# Reading a minibinder interface on a YlxR domain protein

The surface this binder covers is a stretch of β-sheet and its neighbouring loops, rich in arginine and lysine. It belongs to a YlxR domain-containing protein from Prochlorococcus, and the sequence here may be just one domain of it. The structures and outcomes below come from computation, so real binding may differ.

Target sequence: MIQQRPVLRICISCRKTYDRKNLLKITKDHKQGIMFHKGMGRSAYICKSNKCYSDSKIKKKLQKALKTFLEPQFIEIFEKEITSYNDYPIEGI

The starting binder has 91 residues: SRKELIKEFLKIAKEVVEKEKEKFPERKAQYYVNLGKNFFVLNGIDKDGIEEYLRSAVIKDGNLIPKPIDPNEYEDEQEEIPFEELLELYL

Backbone model:
């Protein structure tokens, strides 16, 4: 039985390395635009943590990381996605 | 066999990695292969943690079919292995 290696990625918000399963994946899919968790394209990762979700610069960091413009409505869509995870409450900012 | 399919994908992936290094010699990405139950994916990850999808193939009827993975066919359970390490294991 082959021991499974942890899949590691860097959070674009805090710049620390974590197991991918503890990170939110955001992809610019070449067919469907911005997708969460899935997609074939350029991807960036953010901790599933209140501090990183609430990063005031997260939109700018994502635009730079994905090399794409994010519509003004992105913050609302992003907030809807993270509130669907009961295990990751949003701290006030 | 699954080993033979992995070797077949690695031949494809090797060519892709070589072309990426030739096209972008200044980019020092690390390359990884994700081994899913019914698909393989090659990704490049730069030092800033940005992931680029490079190539994939699906397994259908015991054959490897190079094509993008439909989001509906994607599965979370995958083993990720550095490309160079996987290449050494299977050559």
């Amino acid at each position: 039985m082959i021991q499974q290696r942890p899949v590691l990625r860097i959070c674009i918000s805090c710049r620390k390395t974590y197991d991918r399963k503890n990170l939110l994946k955001i992809t610019k899919d070449h067919k469907q635009g911005i997708m969460f968790h899935k997609g074939m394209g350029r991807s960036a990762y953010i901790c599933k943590s209140n501090k990183c979700y609430s990063d005031s610069k997260i939109k700018k960091k994502l635009q730079k990381a994905l090399k794409t413009f994010l519509e003004p409505q992105f913050i609302e869509i992003f907030e809807k996605e993270i509130t669907s995870y009961n295990d990751y409450p949003i701290e006030g900012i | 066999s699954r080993k033979e399919l992995i070797k077949e994908f690695l031949k494809i992936a090797k060519e892709v990695v070589e072309k990426e290094k030739e096209k972008f010699p200044e980019r020092k990405a690390q390359y990884y292969v994700n081994l899913g139950k019914n698909f393989f994916v090659l990704n490049g990850i730069d030092k800033d943690g940005i992931e680029e999808y490079l190539r994939s193939a699906v397994i259908k009827d015991g054959n490897l079919i190079p094509k993008p993975i439909d989001p509906n066919e994607y599965e979370d359970e995958q083993e990720e292995i550095p490309f160079e390490e996987l290449l050494e294991l299977y050559l």

The binder's third strand pairs with the target through backbone hydrogen bonds, from binder Glu51 to target Ser43 and from binder Tyr53 to target Gly41. Around this pairing, acidic binder side chains meet target arginines. Each design is built on the current lead, initially this starting binder, and compared with it. All substitutions are in the binder.

## The pairing strand and nearby loops

For Tyr74Gln, predicted binding to the target is much lower. In the current lead, this loop tyrosine rests against target Lys38 and Met40. Glutamine lacks a broad ring to lay against those long side chains, which may be why the model no longer places the binder reliably. Tyr74 stays.

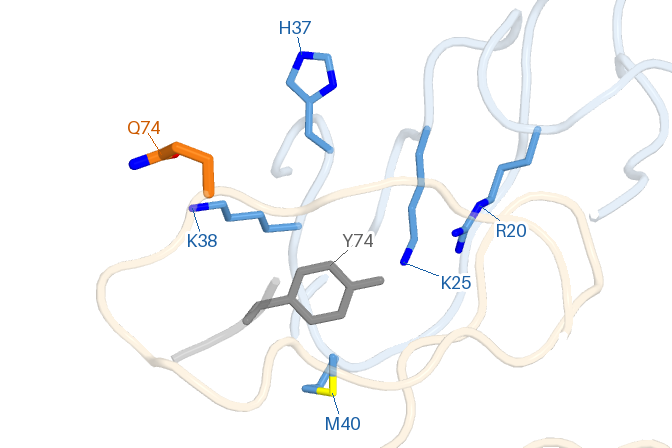
Tyr74Gln is overlaid on the earlier pose near target Lys38 and Met40, with the old side chain gray, the new one orange and target residues blue. In every panel, a dashed line is a polar contact in that particular model; the text goes by what most predictions agree on, which may be fewer bonds.

Adding Asp48Glu to the binder is expected to make binding far weaker. Asp48, in a loop, holds target Arg15 through a salt bridge and a backbone hydrogen bond. Glutamate keeps the charge but is one carbon longer, and no dependable complex emerges. The site probably needs the right reach as well as the right charge, so Asp48 remains.

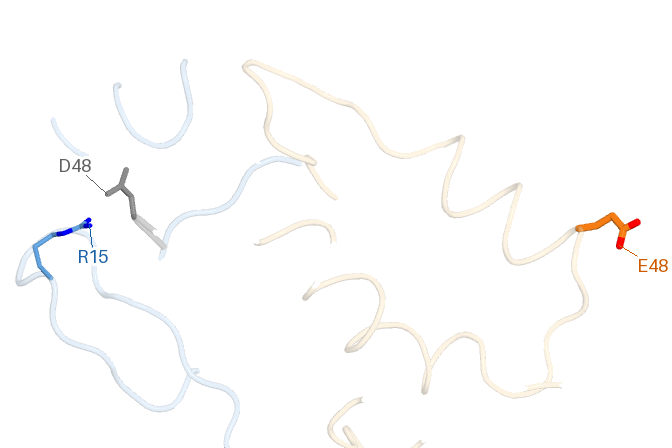
Asp48Glu is overlaid on the earlier pose beside target Arg15.

What Glu52Tyr/Tyr74Phe does, in the model, is reduce binding sharply. Glu52, on the pairing strand, lies against target Arg42 and forms a salt bridge with it. The pair removes that charge along with the hydroxyl of Tyr74, and the binder's position becomes uncertain. We cannot tell which change is responsible, and the pair is dropped.

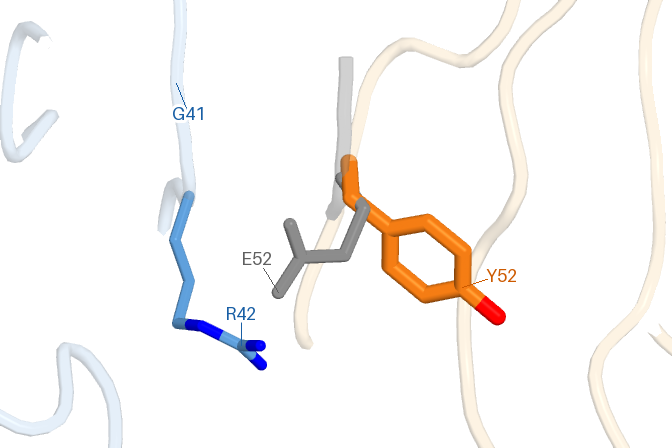
Glu52Tyr is shown with target Gly41 and Arg42.

For Asp48Glu/Tyr74Trp, computed binding is far lower, and the current lead stands. The glutamate facing target Arg15 now comes with a larger ring beside target Lys38 and Met40, and again there is no trustworthy pose. Asp48Glu causes a large drop alone, so this says little about tryptophan.

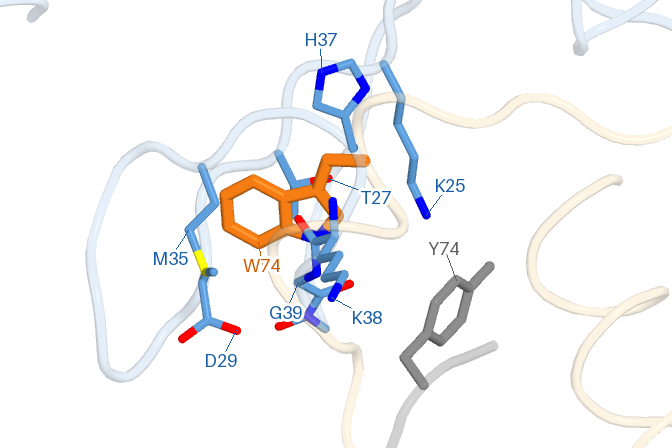
Tyr74Trp is overlaid on the earlier pose near target Met35, Lys38 and Met40.

With Glu51Asn/Glu80Asn, the binder is expected to bind much more weakly. Both glutamates form salt bridges with target Arg9. Glu51 also packs against target Ser43 and Tyr45 and hydrogen-bonds to the latter, while Glu80, on the fifth strand, touches target Val7. Short, neutral asparagines cannot supply those salt bridges, a plausible reason that the docking becomes unreliable. Both glutamates stay.

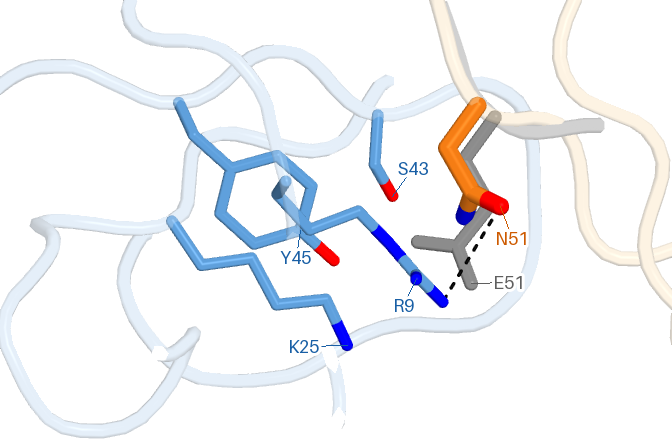
Glu51Asn is shown with target Arg9, Lys25, Ser43 and Tyr45.

The predicted effect of Glu51Lys/Glu52Arg is a steep loss of binding. These substitutions put positive charges where the pairing strand had negative partners for target Arg9 and Arg42. Repulsion is the likely reason the model finds no convincing complex, though the two reversals cannot be judged separately. Neither is kept.

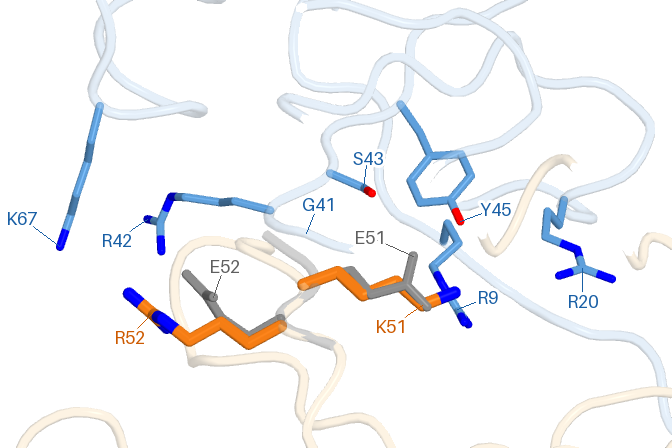
Glu51Lys/Glu52Arg is overlaid on the earlier pose near target Arg9, Arg42 and Tyr45.

## The entrance to the pairing strand

For Lys47Leu/Gly49Asp, modelled binding is much lower, so the pair is discarded. Lys47, in the loop, only grazes target Ile10 and Arg15. Gly49, at the start of the strand, just brushes target Ile10, Ser43 and Tyr45. Such light contacts do not explain why the pose becomes uncertain, but both residues flank Asp48 and might help position it.

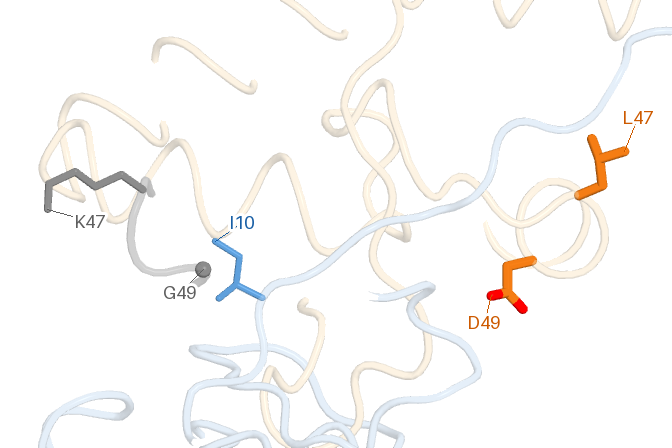
Lys47Leu/Gly49Asp is overlaid on the earlier pose near target Ile10.

Adding Lys47Val alone is also expected to weaken binding greatly. The lysine has little contact to lose, yet the variant has no reliable placement. Valine, like leucine, is hydrophobic and may suit this loop poorly, though that is only an inference. Lys47 stays.

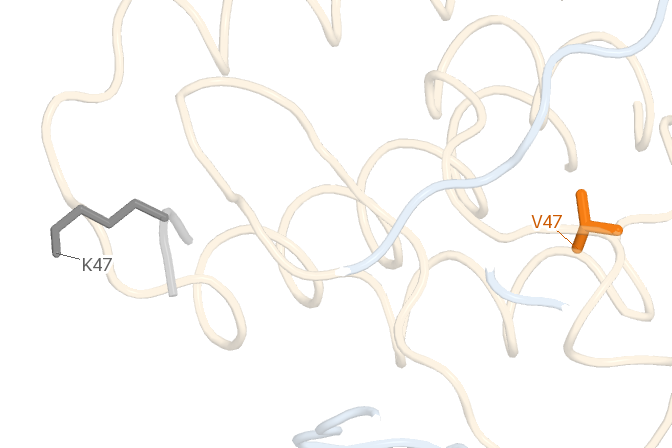
Lys47Val is overlaid on the earlier pose, with no target residue close enough to draw.

## Around the rim of the interface

What Asn72Asp/Leu89Glu does, in the model, is boost binding. Neither loop position 72 nor position 89 in the second helix touches the target consistently, before or after. Elsewhere, binder Glu80 gains a salt bridge with target Arg20. Extra negative charge may favor the approach to this basic surface, but neither substitution can be credited alone. This design becomes the current lead.

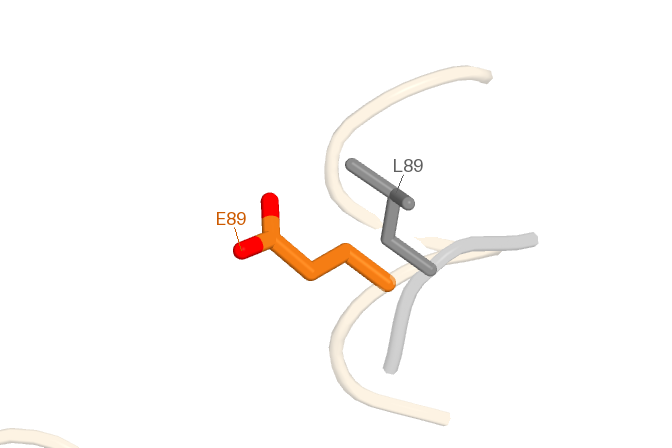
Leu89Glu is shown, with no target residue close enough to draw.

For Gly49Ser, predicted binding falls a long way. Even this small side chain, in place of the glycine lying lightly by target Ile10, Ser43 and Tyr45, leaves the complex ill-defined. Glycine takes minimal space and allows backbone angles that other residues resist, and either property could matter here. It is retained.

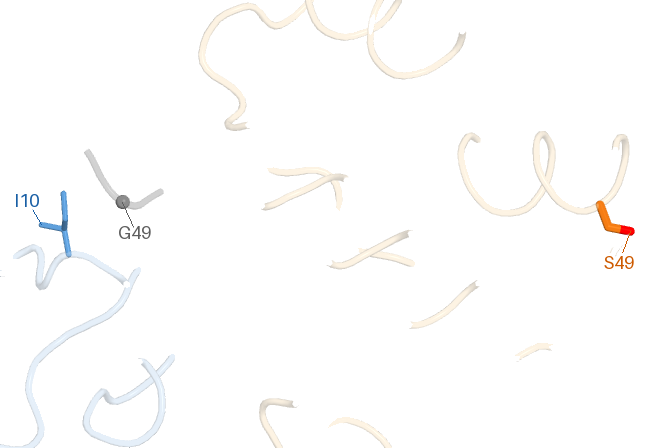
Gly49Ser is overlaid on the earlier pose near target Ile10.

Putting Tyr32Trp into the binder is expected to make binding far weaker. Tyr32, on the first strand, has no lasting contact with the target, so contacts do not explain the loss of a reliable pose. The bulkier ring might disturb the binder's own packing. The current lead is unchanged.

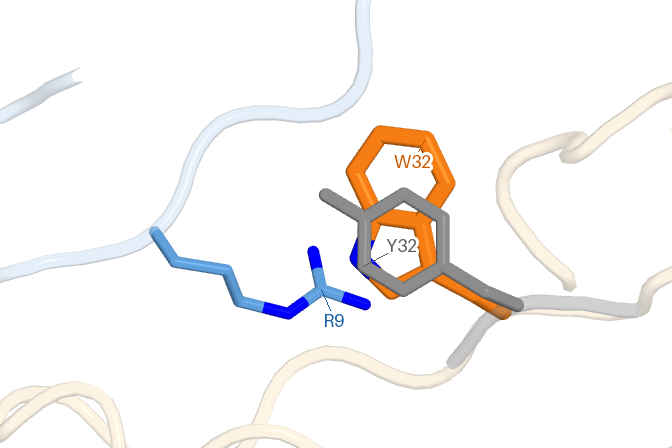
Tyr32Trp is shown with target Arg9.

What Pro68Glu does is raise predicted binding greatly. The loop proline makes no consistent contact, whereas glutamate hydrogen-bonds to target His30, forms a salt bridge with target Lys31 and packs against target Met40. Its stem and charged tip both appear to find suitable partners.

The binder also shifts. Its Asp70 now touches target Gly39 and hydrogen-bonds to that residue's backbone, while its Arg27 comes near the like charge of target Arg42. Binder Glu51 loses its packing on target Ser43, binder Tyr74 leaves target Lys38, and binder Glu80 loses target Arg20. The result reflects this whole rearrangement, and the design becomes the current lead.

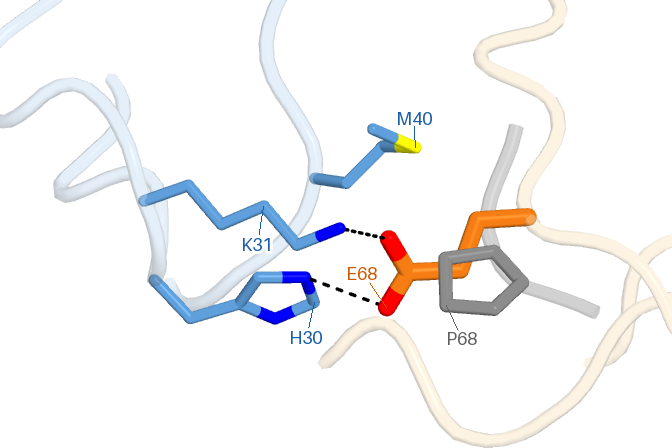
Pro68Glu is shown with target His30, Lys31 and Met40.

For Gly49Asn/Asp70Glu, computed binding is far lower, and the pair is set aside. Asp70 sits against target Gly39 and Met40, where a longer side chain might misplace its backbone hydrogen bond. However, replacing Gly49 has already proved costly alone, so the uncertain docking cannot be blamed on Asp70Glu.

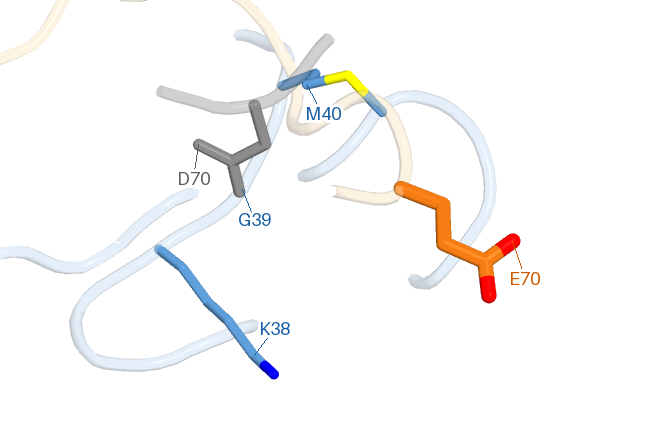
Gly49Asn/Asp70Glu is represented by Asp70Glu, overlaid on the earlier pose near target Lys38, Gly39 and Met40.

## The target's N-terminal tail and the Arg42 flank

Adding Glu79Leu is expected to make binding tighter. Glu79, on the fifth strand, has no regular partner on the target. Leucine packs against target Gln4, and neighbouring binder Glu80 gains a backbone hydrogen bond to the same residue. A nonpolar side chain seems to help the target's tail settle along this strand. Leu79 joins the current lead.

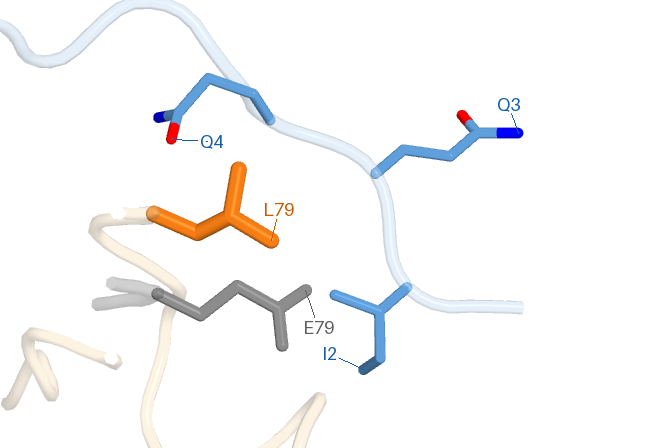
Glu79Leu is shown with target Ile2, Gln3 and Gln4.

What Arg27Tyr/Leu87Glu does, in the model, is reduce binding. Tyrosine removes the like-charge encounter between binder Arg27 and target Arg42 but forms no stable contact of its own. Position 87, in the second helix, has none either way. The contacts do not account for the decline, although losing a leucine might loosen the binder's fold. Neither change is carried forward.

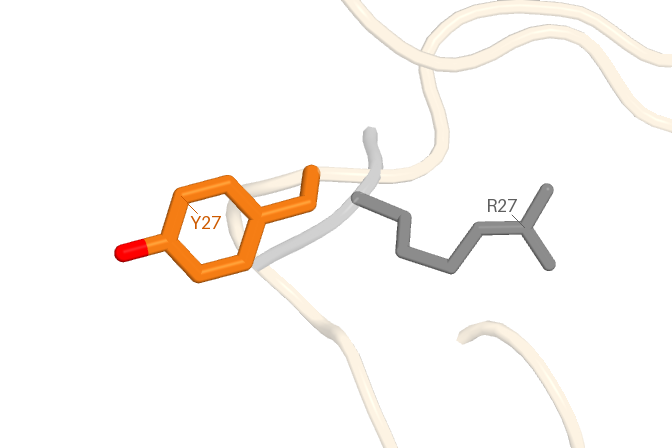
Arg27Tyr is shown, with no target residue close enough to draw.

For Glu52Tyr/Gln78Phe, predicted binding is higher. Tyr52 gives up the salt bridge with target Arg42 but still packs against it and makes a hydrogen bond. In the loop at position 78, glutamine hardly reaches target Gln4, whereas phenylalanine packs against target Val7 and Arg20 and makes a backbone hydrogen bond with Gln4. Aromatic rings often lie well against arginine, which may help at both sites.

Elsewhere, binder Asp72 meets target Lys25, binder Glu75 forms a salt bridge with target Arg20, and binder Leu79 reaches target Ile2. Binder Glu80 loses its bond to Gln4, and binder Glu89 loses a contact with Ile2. Both substitutions enter the current lead, with the credit undivided. Glu52Tyr also appears in the unfavorable pair with Tyr74Phe, so its effect may depend on context, or that loss may come from position 74.

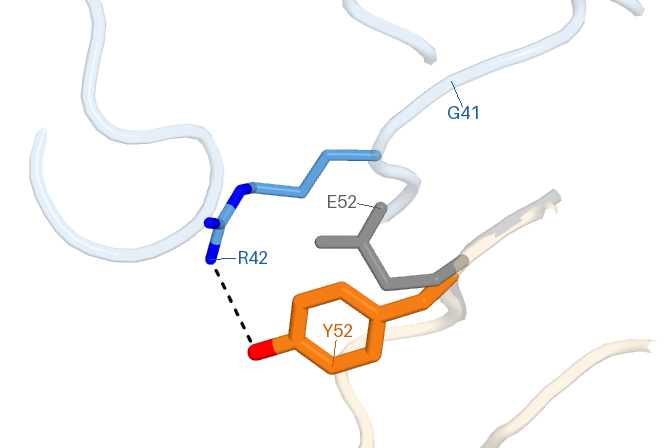
Glu52Tyr is shown with target Gly41 and Arg42.

Adding Tyr90Leu is expected to leave binding about the same. Either side chain, near the end of the second helix, only skims target Ile2. Binder Leu35 picks up packing on Ile2 as binder Leu79 loses it, and binder Glu89 hydrogen-bonds to the backbone of target Met1. These exchanges seem to balance, and the current lead keeps Tyr90.

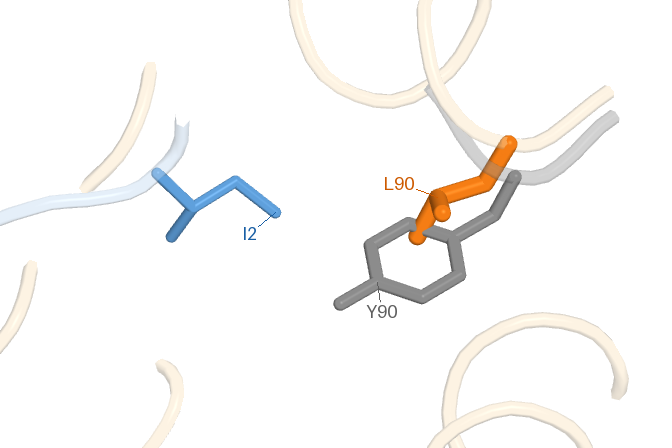
Tyr90Leu is shown with target Ile2.

What Pro82His does is cut predicted binding sharply. Pro82, on the fifth strand, makes only glancing contact with target Arg5. Histidine makes no steady contact, and the backbone hydrogen bond between binder Phe78 and target Gln4 disappears. Proline's rigidity may hold this segment in line with the target's tail, and it stays.

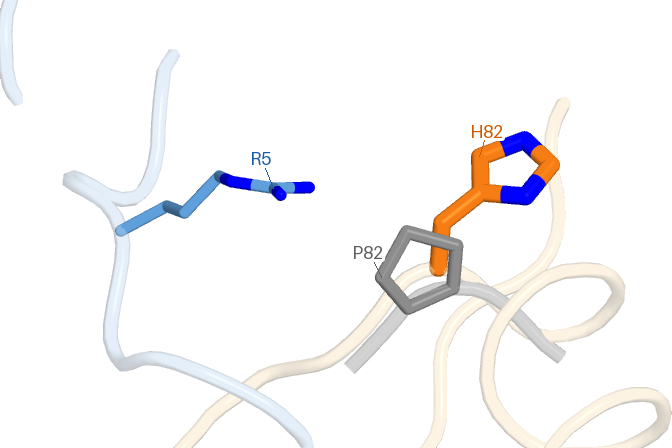
Pro82His is shown with target Arg5.

## The whole interface

The best design overall carries Glu52Tyr/Pro68Glu/Asn72Asp/Gln78Phe/Glu79Leu/Leu89Glu. It is predicted to bind far better than the starting binder, with a confidently modelled interface.

Final sequence: SRKELIKEFLKIAKEVVEKEKEKFPERKAQYYVNLGKNFFVLNGIDKDGIEYYLRSAVIKDGNLIPKEIDPDEYEDEFLEIPFEELLEEYL

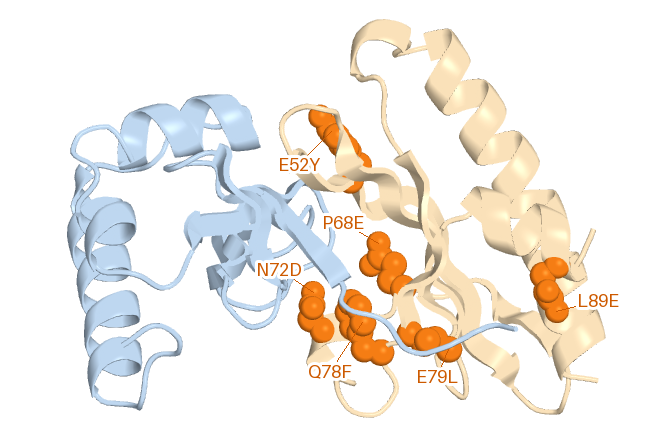
The final complex has the target in pale blue, the binder in pale orange and side chains that differ from the start as orange spheres.

## What this target wants

The predictions favor a binder that pairs a strand with target Gly41 and Ser43 and surrounds it with well-placed acids. Binder Asp48 serves target Arg15, Glu51 and Glu80 share target Arg9, and Glu85 meets target Arg5. In the binder's long loop, Glu68 reaches target His30 and Lys31, Asp70 bonds to the target backbone at Gly39, and Asp72 and Glu75 engage target Arg20.

They also favor nonpolar and aromatic packing among these charges. Binder Ile50 and Tyr52 cover target Arg42, binder Tyr53 lies on target Met40, and binder Phe78 rests on target Val7 and Arg20. Binder Leu79, Ile81 and Leu86 gather around Ile2 in the target's tail.

The predictions argue against lengthening binder Asp48, neutralizing both of its Arg9 partners, or making positions 51 and 52 both positive. They favor keeping Tyr74, which is judged only in the starting pose, along with Tyr32, Lys47, Gly49 and Pro82. Those last four touch the target little or not at all, yet replacing any one of them greatly lowers predicted binding.